# Side-chain changes in a minibinder for a Lactobacillus peptidase domain

The surface covered by the binder consists mainly of β-strands, rich in valine and isoleucine and bordered by polar loops. It belongs to a peptidase S24/S26A/S26B/S26C domain-containing protein from Lactobacillus sp. XA3. All structures and effects on binding described here are calculated, and none is measured.

Target sequence: MRKHAGDKEIIVTYINGESMNRIMPNHSLIAIKKCTSVKDLRDGDIVAFKDAEQMCVKEFFNDFQSRTFSFSPNSADKSLTPVIYRWEDTKNIKIIGKVVICVVNF

Starting binder, 90 residues: MKKIKTLRIHFHRLDKEDINKLSENANEFREDVKSKGIELKPYPLDDGGVEIDLISPNPKPESIIIEFVSLVFGISKEEIKKQMKELSLQ

Backbone model:
């Protein structure tokens, strides 16, 4: 009768930043479904991940020609750039999970 | 105050099992919010997701996300509230 770990399957938090502000404005509430493997991701997934010591939210893409994963901003701030990893460097990526719910206040 | 506000709930890229759970539980939520004078306008998305506009004079975003997370994933509302106090993302 063990169905959920409960507190470790879903994370609910606020966005504090502008990297995805075209779809998730600063201060939006989000729910993240935890996952730890790049294999669980699909193009267009909004992914929470840790880059060095900073927790980030960006849009995931897998480029088969360049053999890279990219985590791209979707922001009005055009100075923001993607974070790019080669497929062989996946151990350097700390995936937290996928954003599945976003609540935006109008 | 009689100002009407819109709160947009966007379900991104849910898999089919999560969509089914949302659909099965949504009627209970709809009846609850309707009794409180809250209007819901769903818009299906091409990728299998859903966008819902919640129209209310006093929307409460924290209460809404807690409700939907509990409905879709079966996590207790108390545990969700605890997690919200501990994290923020940039």
């Amino acid at each position: 009768m063990r169905k959920h770990a409960g507190d470790k399957e879903i994370i609910v938090t606020y966005i504090n930043g502008e990297s995805m502000n075209r779809i998730m404005p600063n201060h939006s509430l989000i729910a993240i479904k935890k996952c730890t493997s790049v294999k669980d991701l699909r193009d267009g997934d909004i992914v929470a991940f840790k880059d060095a010591e900073q927790m980030c939210v960006k849009e995931f893409f897998n480029d088969f020609q360049s053999r890279t994963f990219s985590f791209s901003p979707n922001s009005a701030d055009k100075s923001l750039t993607p974070v790019i990893y080669r497929w062989e460097d996946t151990k350097n990526i700390k995936i937290i999970g996928k954003v599945v719910i976003c609540v935006v206040n109008f | 105050m009689k100002k009407i506000k819109t709160l947009r709930i966007h379900f991104h890229r849910l898999d089919k099992e999560d969509i089914n759970k949302l659909s099965e539980n949504a009627n209970e939520f709809r009846e609850d919010v309707k009794s409180k004078g809250i209007e819901l306008k769903p818009y299906p998305l091409d990728d299998g997701g859903v966008e819902i506009d919640l129209i209310s004079p006093n929307p409460k975003p924290e209460s809404i996300i807690i409700e939907f997370v509990s409905l879709v994933f079966g996590i207790s509302k108390e545990e969700i509230k605890k997690q919200m106090k501990e994290l923020s993302l940039q």

The binder's first strand pairs with the target's C-terminal strand from Val100 onward. Its second and third helices lie against target Ile10, Val12 and Leu29, and its tail reaches target Met55. Each candidate is compared with the baseline, the best design up to that point.

## R13L+I65D

R13L+I65D leaves predicted affinity about level. In the loop after the binder's first strand, Leu13 gives up the arginine's salt bridge to target Asp45 and packs against Asp45 and Lys98. In the second helix, Asp65 loses the isoleucine's contacts with target Val12, Ile30 and Ile101 but hydrogen-bonds to Asn105. The pose shifts, so gains and losses may offset each other.

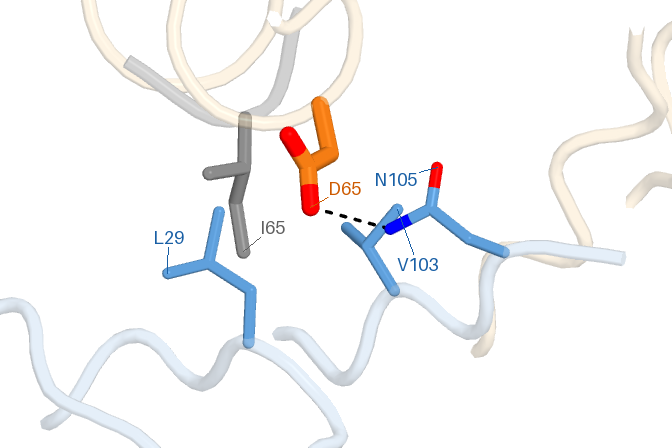
I65D beside target Leu29, Val103 and Asn105, with the old binder laid onto the new pose, the old side chain gray, the new one orange and target residues blue. Dashes in these pictures mark polar contacts in a single prediction; only those that persist from model to model count as bonds in the text.

## I9M+R13H+L14T

The calculation is indifferent to I9M+R13H+L14T. Binder Met9 packs on target Ile101 instead of Val103, His13 only grazes Lys33 and Lys98, and Thr14 loses the leucine's contact with Val100. New packing on target Ile101 by binder Phe68 and Phe73 may compensate. The starting design remains the baseline.

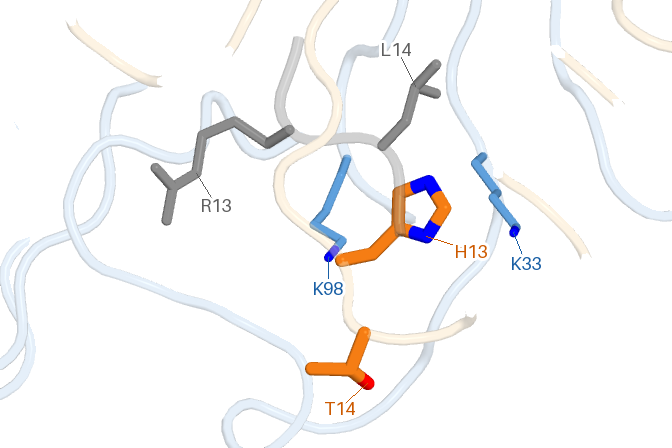
R13H and L14T near target Lys33 and Lys98, with the old binder laid onto the new pose.

## K85T

K85T is favored by the calculation and becomes the baseline. Neither lysine nor threonine at this position in the binder's third helix touches the target steadily, and binder His12 loses its packing on target Val100. The contacts do not explain the gain.

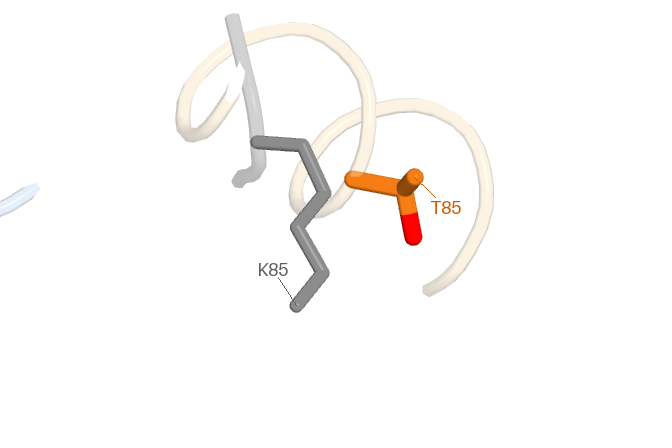
K85T, with no target residue close enough to be drawn.

## E17M

With E17M, predicted affinity is much lower. Glu17, in the binder's first helix, only brushes target Lys8, and methionine finds no steady partner. Removing a negative charge near that lysine may be costly, although binder Ile65 also loses packing on target Val12 and Ile30.

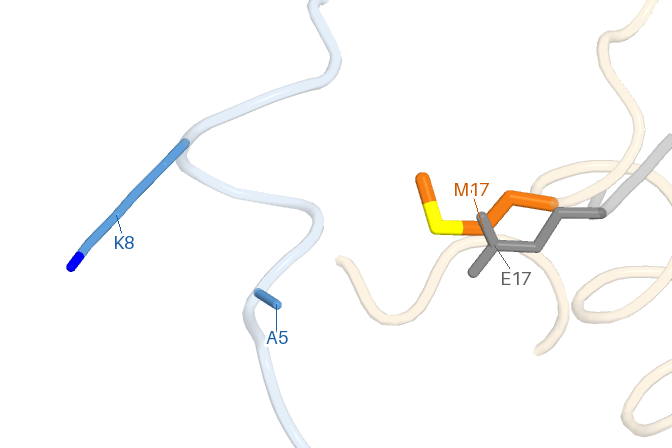
E17M near target Ala5 and Lys8.

## D18S+P61V+S88R

D18S+P61V+S88R is strongly disfavored, and the calculation yields no reliable pose. In the baseline, binder Asp18 forms salt bridges with target Lys8 and Lys33, Pro61 grazes Leu29, Val103 and Asn105, and Ser88 has no steady contact. Losing the acidic group is a plausible cause, but the changes cannot be separated.

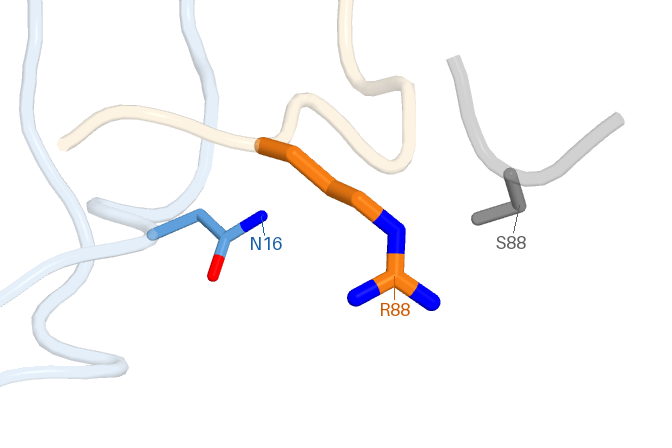
S88R near target Asn16, with the variant laid onto the earlier design's pose.

## P57A+F68W

Predicted affinity is much higher with P57A+F68W, and both changes are carried forward. Binder loop position 57 stays clear of the target. In the second helix, Trp68 packs on target Ile101, which phenylalanine had scarcely reached, and binder Pro61 gains contact with target Phe106. The larger ring plausibly covers this hydrophobic patch better, though its effect is not isolated.

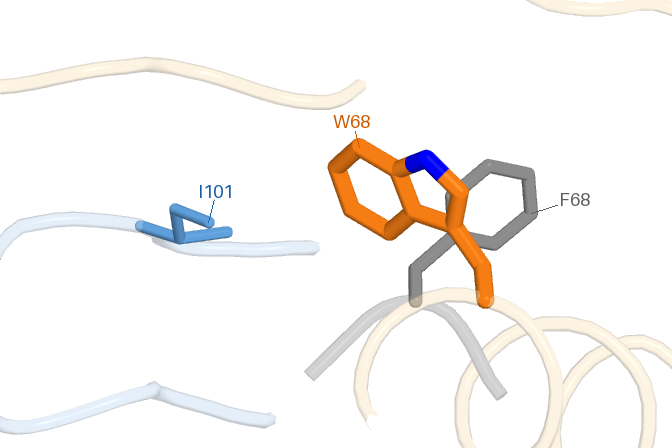
F68W beside target Ile101, with the old binder laid onto the new pose.

## I65M

I65M is computed to be highly unfavorable. Binder Ile65 packs on target Leu29, Val103 and Phe106. Methionine reaches further, to Ile30, Ala31 and Ile101, but leaves Phe106, as does binder Pro61. The longer side chain may unsettle the fit around the target's C-terminus despite its added contacts.

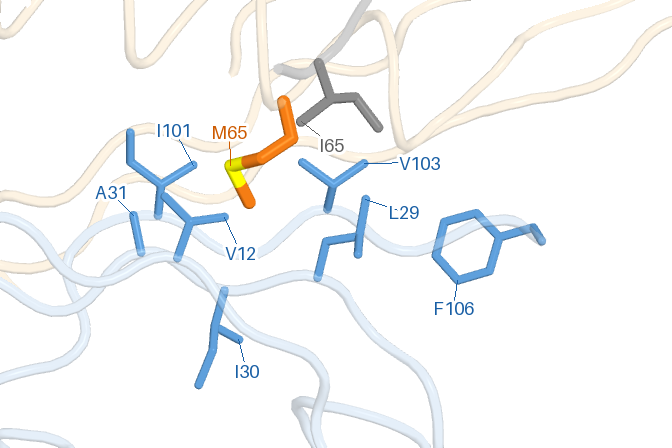
I65M among target Val12, Leu29, Ile30, Ala31, Ile101, Val103 and Phe106.

## Q83T+L87T+L89M

The calculation favors Q83T+L87T+L89M, which becomes the baseline. Binder Thr83 keeps the glutamine's contacts with target Ile11 and Val12, while Thr87 adds a hydrogen bond to Thr13. In the tail, Met89 retains the leucine's packing on target Thr13, Ala48 and Met55, extends it to Ile30, Ile32 and Val57, and gains backbone pairing with Tyr14. A flexible nonpolar chain seems suited to this hydrophobic cluster, but the gain belongs to the set.

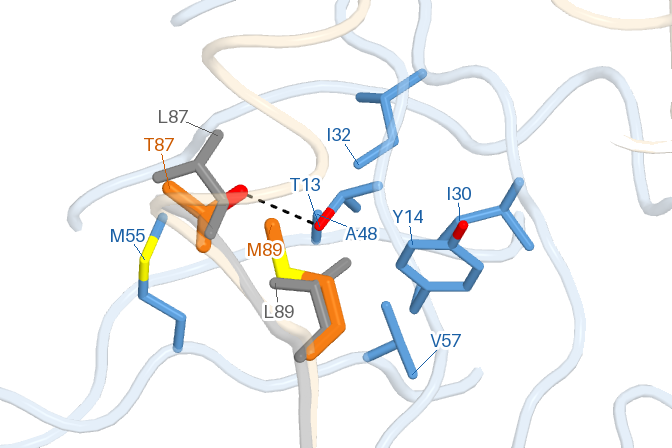
L89M and L87T among target Thr13, Tyr14, Ile30, Ile32, Ala48, Met55 and Val57.

## Q90R

Q90R lowers predicted affinity sharply. The binder's last residue keeps its backbone bonds to target Ser19 and Met55, but arginine loses the glutamine's hydrogen bond to Gln54. A long, charged side chain may suit this polar site poorly. Far away, binder Lys5, Pro61 and Ile65 also lose contact with target Phe106.

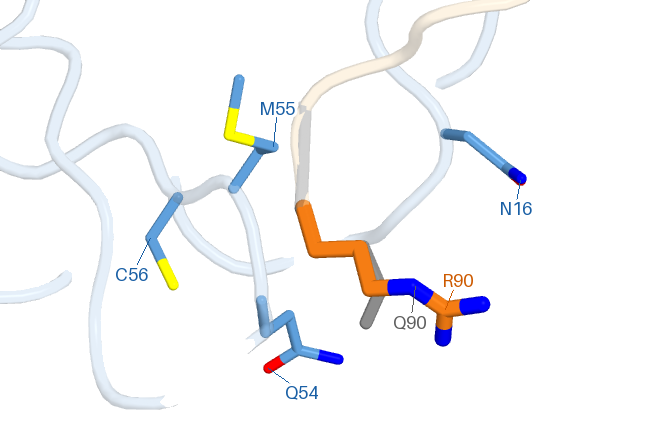
Q90R near target Asn16, Gln54, Met55 and Cys56.

## T83M

T83M is computed to be roughly neutral and is not kept. Binder Met83 still packs on target Ile11 and replaces the threonine's hydrogen bond to the Val12 backbone with packing on that residue. This third-helix position appears to accept either kind of contact.

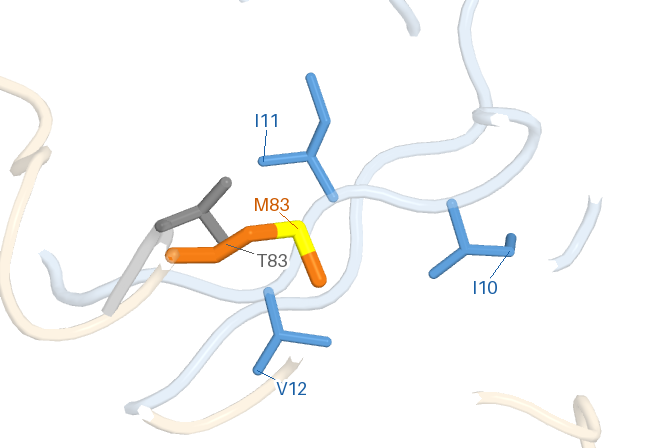
T83M beside target Ile10, Ile11 and Val12.

## I65F

The calculation heavily disfavors I65F. Like methionine, binder Phe65 reaches target Ile30, Ala31 and Ile101 while leaving Phe106, and it also touches Val12. Binder Trp68 loses its packing on Ile101. Since the small aspartate was tolerated in an earlier combination, excess size is a likelier problem here than polarity.

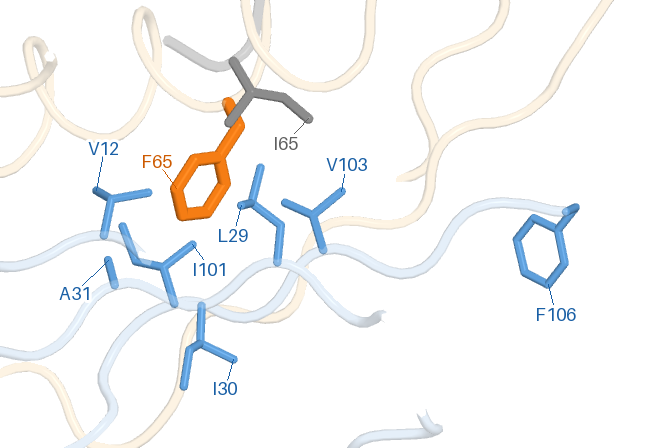
I65F among target Val12, Leu29, Ile30, Ala31, Ile101, Val103 and Phe106.

## R8Y+F11Y+E79L

For R8Y+F11Y+E79L, predicted affinity is far lower. On the binder's first strand, Tyr8 keeps the backbone pairing with target Val104 and adds packing on Phe106, while Tyr11 stays on Ile101. Leu79 newly touches target Asp7, a poor chemical match. Binder Pro61 and Ile65 leave Phe106 and Trp68 leaves Ile101, but no single change can be blamed.

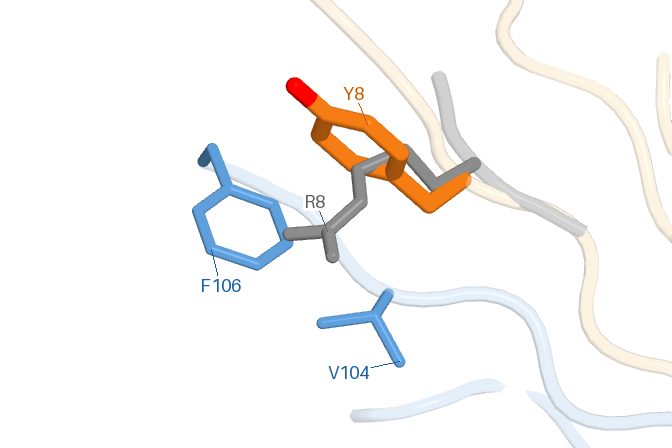
R8Y beside target Val104 and Phe106.

## E79S

E79S is markedly unfavorable in the calculation. Neither side chain at this third-helix position contacts the target steadily, so direct contacts offer no explanation. Both replacements of binder Glu79 remove a negative charge, which suggests a longer-range attraction, perhaps to target Lys8, or a role within the binder.

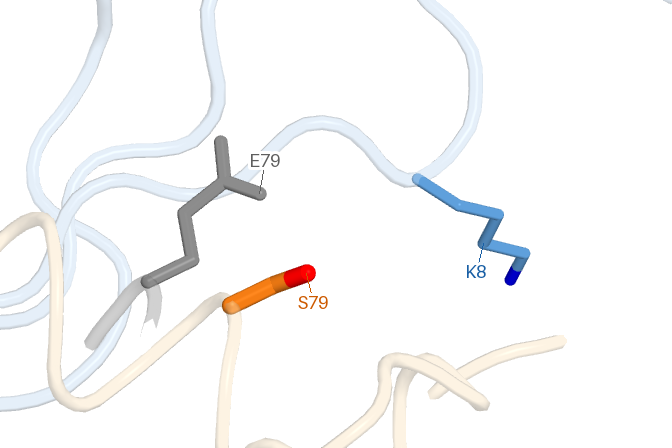
E79S near target Lys8.

## H10G+P61F+Q90T

Predicted affinity falls steeply with H10G+P61F+Q90T. Binder Gly10 keeps its backbone pairing with target Cys102, though glycine generally weakens strands. Phe61 loses the proline's contact with target Phe106. Thr90 preserves the glutamine's contacts and adds a hydrogen bond to the target Met55 backbone, so the other changes are the likelier causes.

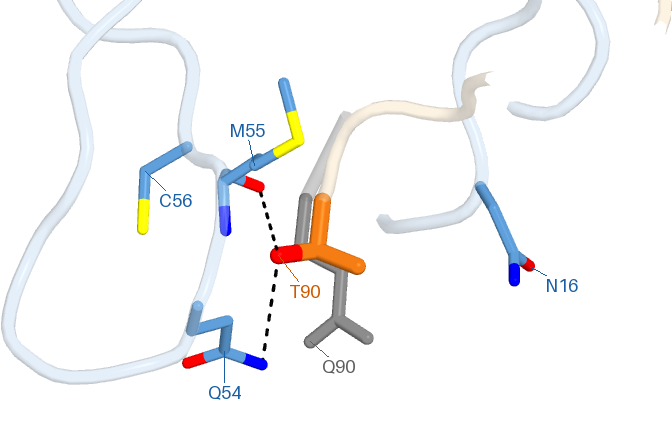
Q90T near target Asn16, Gln54, Met55 and Cys56.

## P61Y

P61Y is strongly disfavored by the calculation. Binder Tyr61 packs on target Val103 instead of Phe106, while Lys5 and Ile65 also leave Phe106 and Trp68 leaves Ile101. Every candidate that replaces Pro61 fares poorly, suggesting that its compact, rigid ring helps seat the second helix.

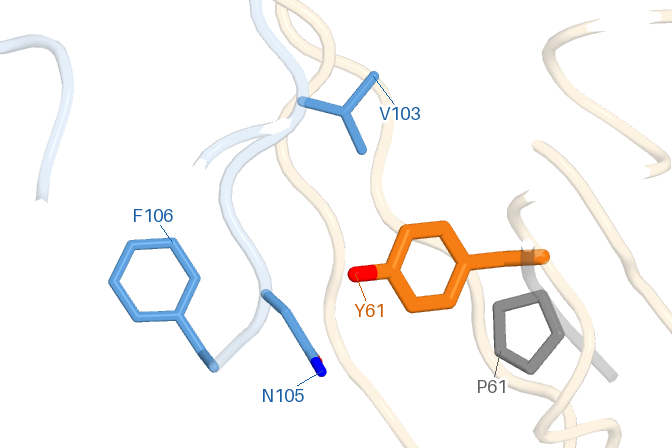
P61Y near target Val103, Asn105 and Phe106.

## K77P

K77P makes little difference to predicted affinity and is not adopted. Position 77, in the binder's third helix, has no steady target contact with either residue. Binder Ile65 loses its packing on target Phe106, so that contact alone appears dispensable.

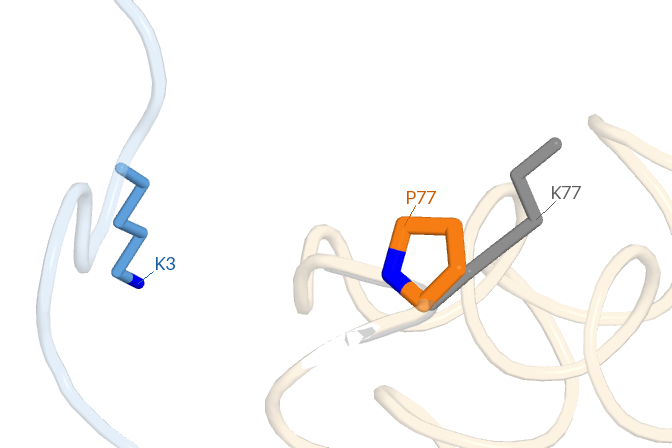
K77P near target Lys3.

## R8F+F11L+T87H

R8F+F11L+T87H is computed to be very unfavorable. Binder Phe8 packs on target Phe106 as Lys5 and Pro61 leave it, and Leu11 stays on Ile101. His87 keeps the backbone bond to target Thr13 but loses the threonine's additional hydrogen bond and its packing on Met55. Either the strand or the tail could be responsible.

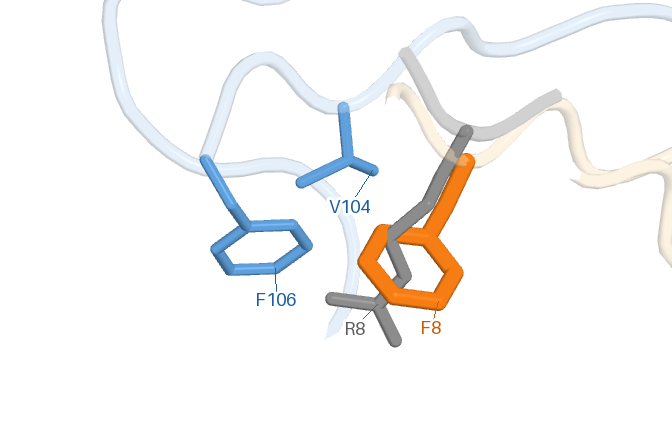
R8F beside target Val104 and Phe106.

## I9W+L71K

With I9W+L71K, predicted affinity is much lower and the binder cannot be placed with confidence. In the baseline, binder Ile9 packs on target Val103, while Leu71 in the second helix has no steady target contact. Tryptophan may crowd the paired strands, or lysine may disturb the binder's fold.

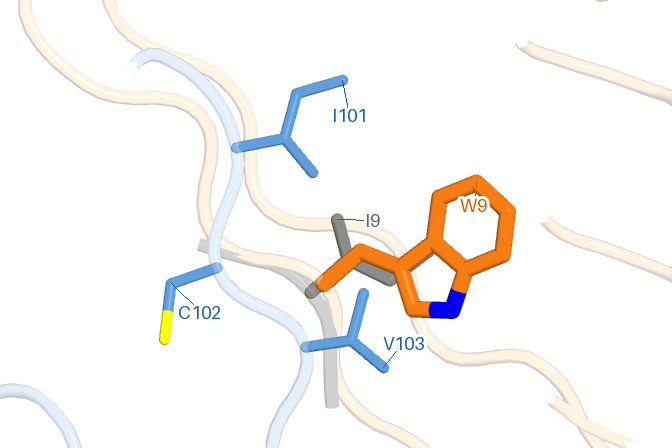
I9W near target Ile101, Cys102 and Val103.

## What the target asks of a binder

The best design combines K85T, P57A+F68W and Q83T+L87T+L89M. Its modelled interface is confident, and its predicted affinity is much higher than that of the starting design.

Final sequence: MKKIKTLRIHFHRLDKEDINKLSENANEFREDVKSKGIELKPYPLDDGGVEIDLISANPKPESIIIEWVSLVFGISKEEIKKTMTETSMQ

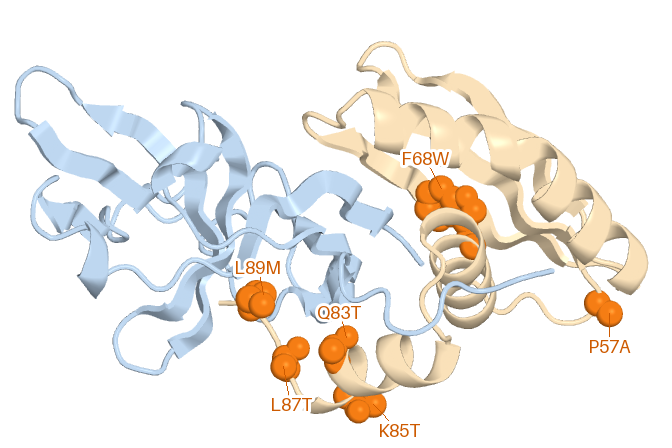
The final complex, with the target pale blue, the binder pale orange and side chains that differ from the start shown as orange spheres.

The predictions favor a binder that pairs with both target strands, through residues 8, 10 and 12 along target Val100 to Val104, and through residue 84 and the tail along target Val12 to Asn16. Nonpolar binder side chains cover the surface between them: Ile9 on target Val103, Phe11 and the large Trp68 on Ile101, and compact Pro61 and Ile65 near Phe106.

In the binder's tail, the favored combination has a small hydrogen-bonding Thr87 at target Thr13, a flexible Met89 in the cluster around Ile30, Met55 and Val57, and a neutral polar residue 90 beside Gln54. The calculations also support keeping binder Glu17 and Glu79 acidic and, less certainly, Asp18 opposite target Lys33. Binder positions 13, 77 and 83 appear more tolerant.

The changes to avoid, by these predictions, are larger side chains at binder positions 61 and 65, arginine at 90 and, on the evidence of combinations only, aromatics at 8 and 9. Added contacts are not enough, since several disfavored candidates gain them while loosening the packing on target Phe106 and Ile101.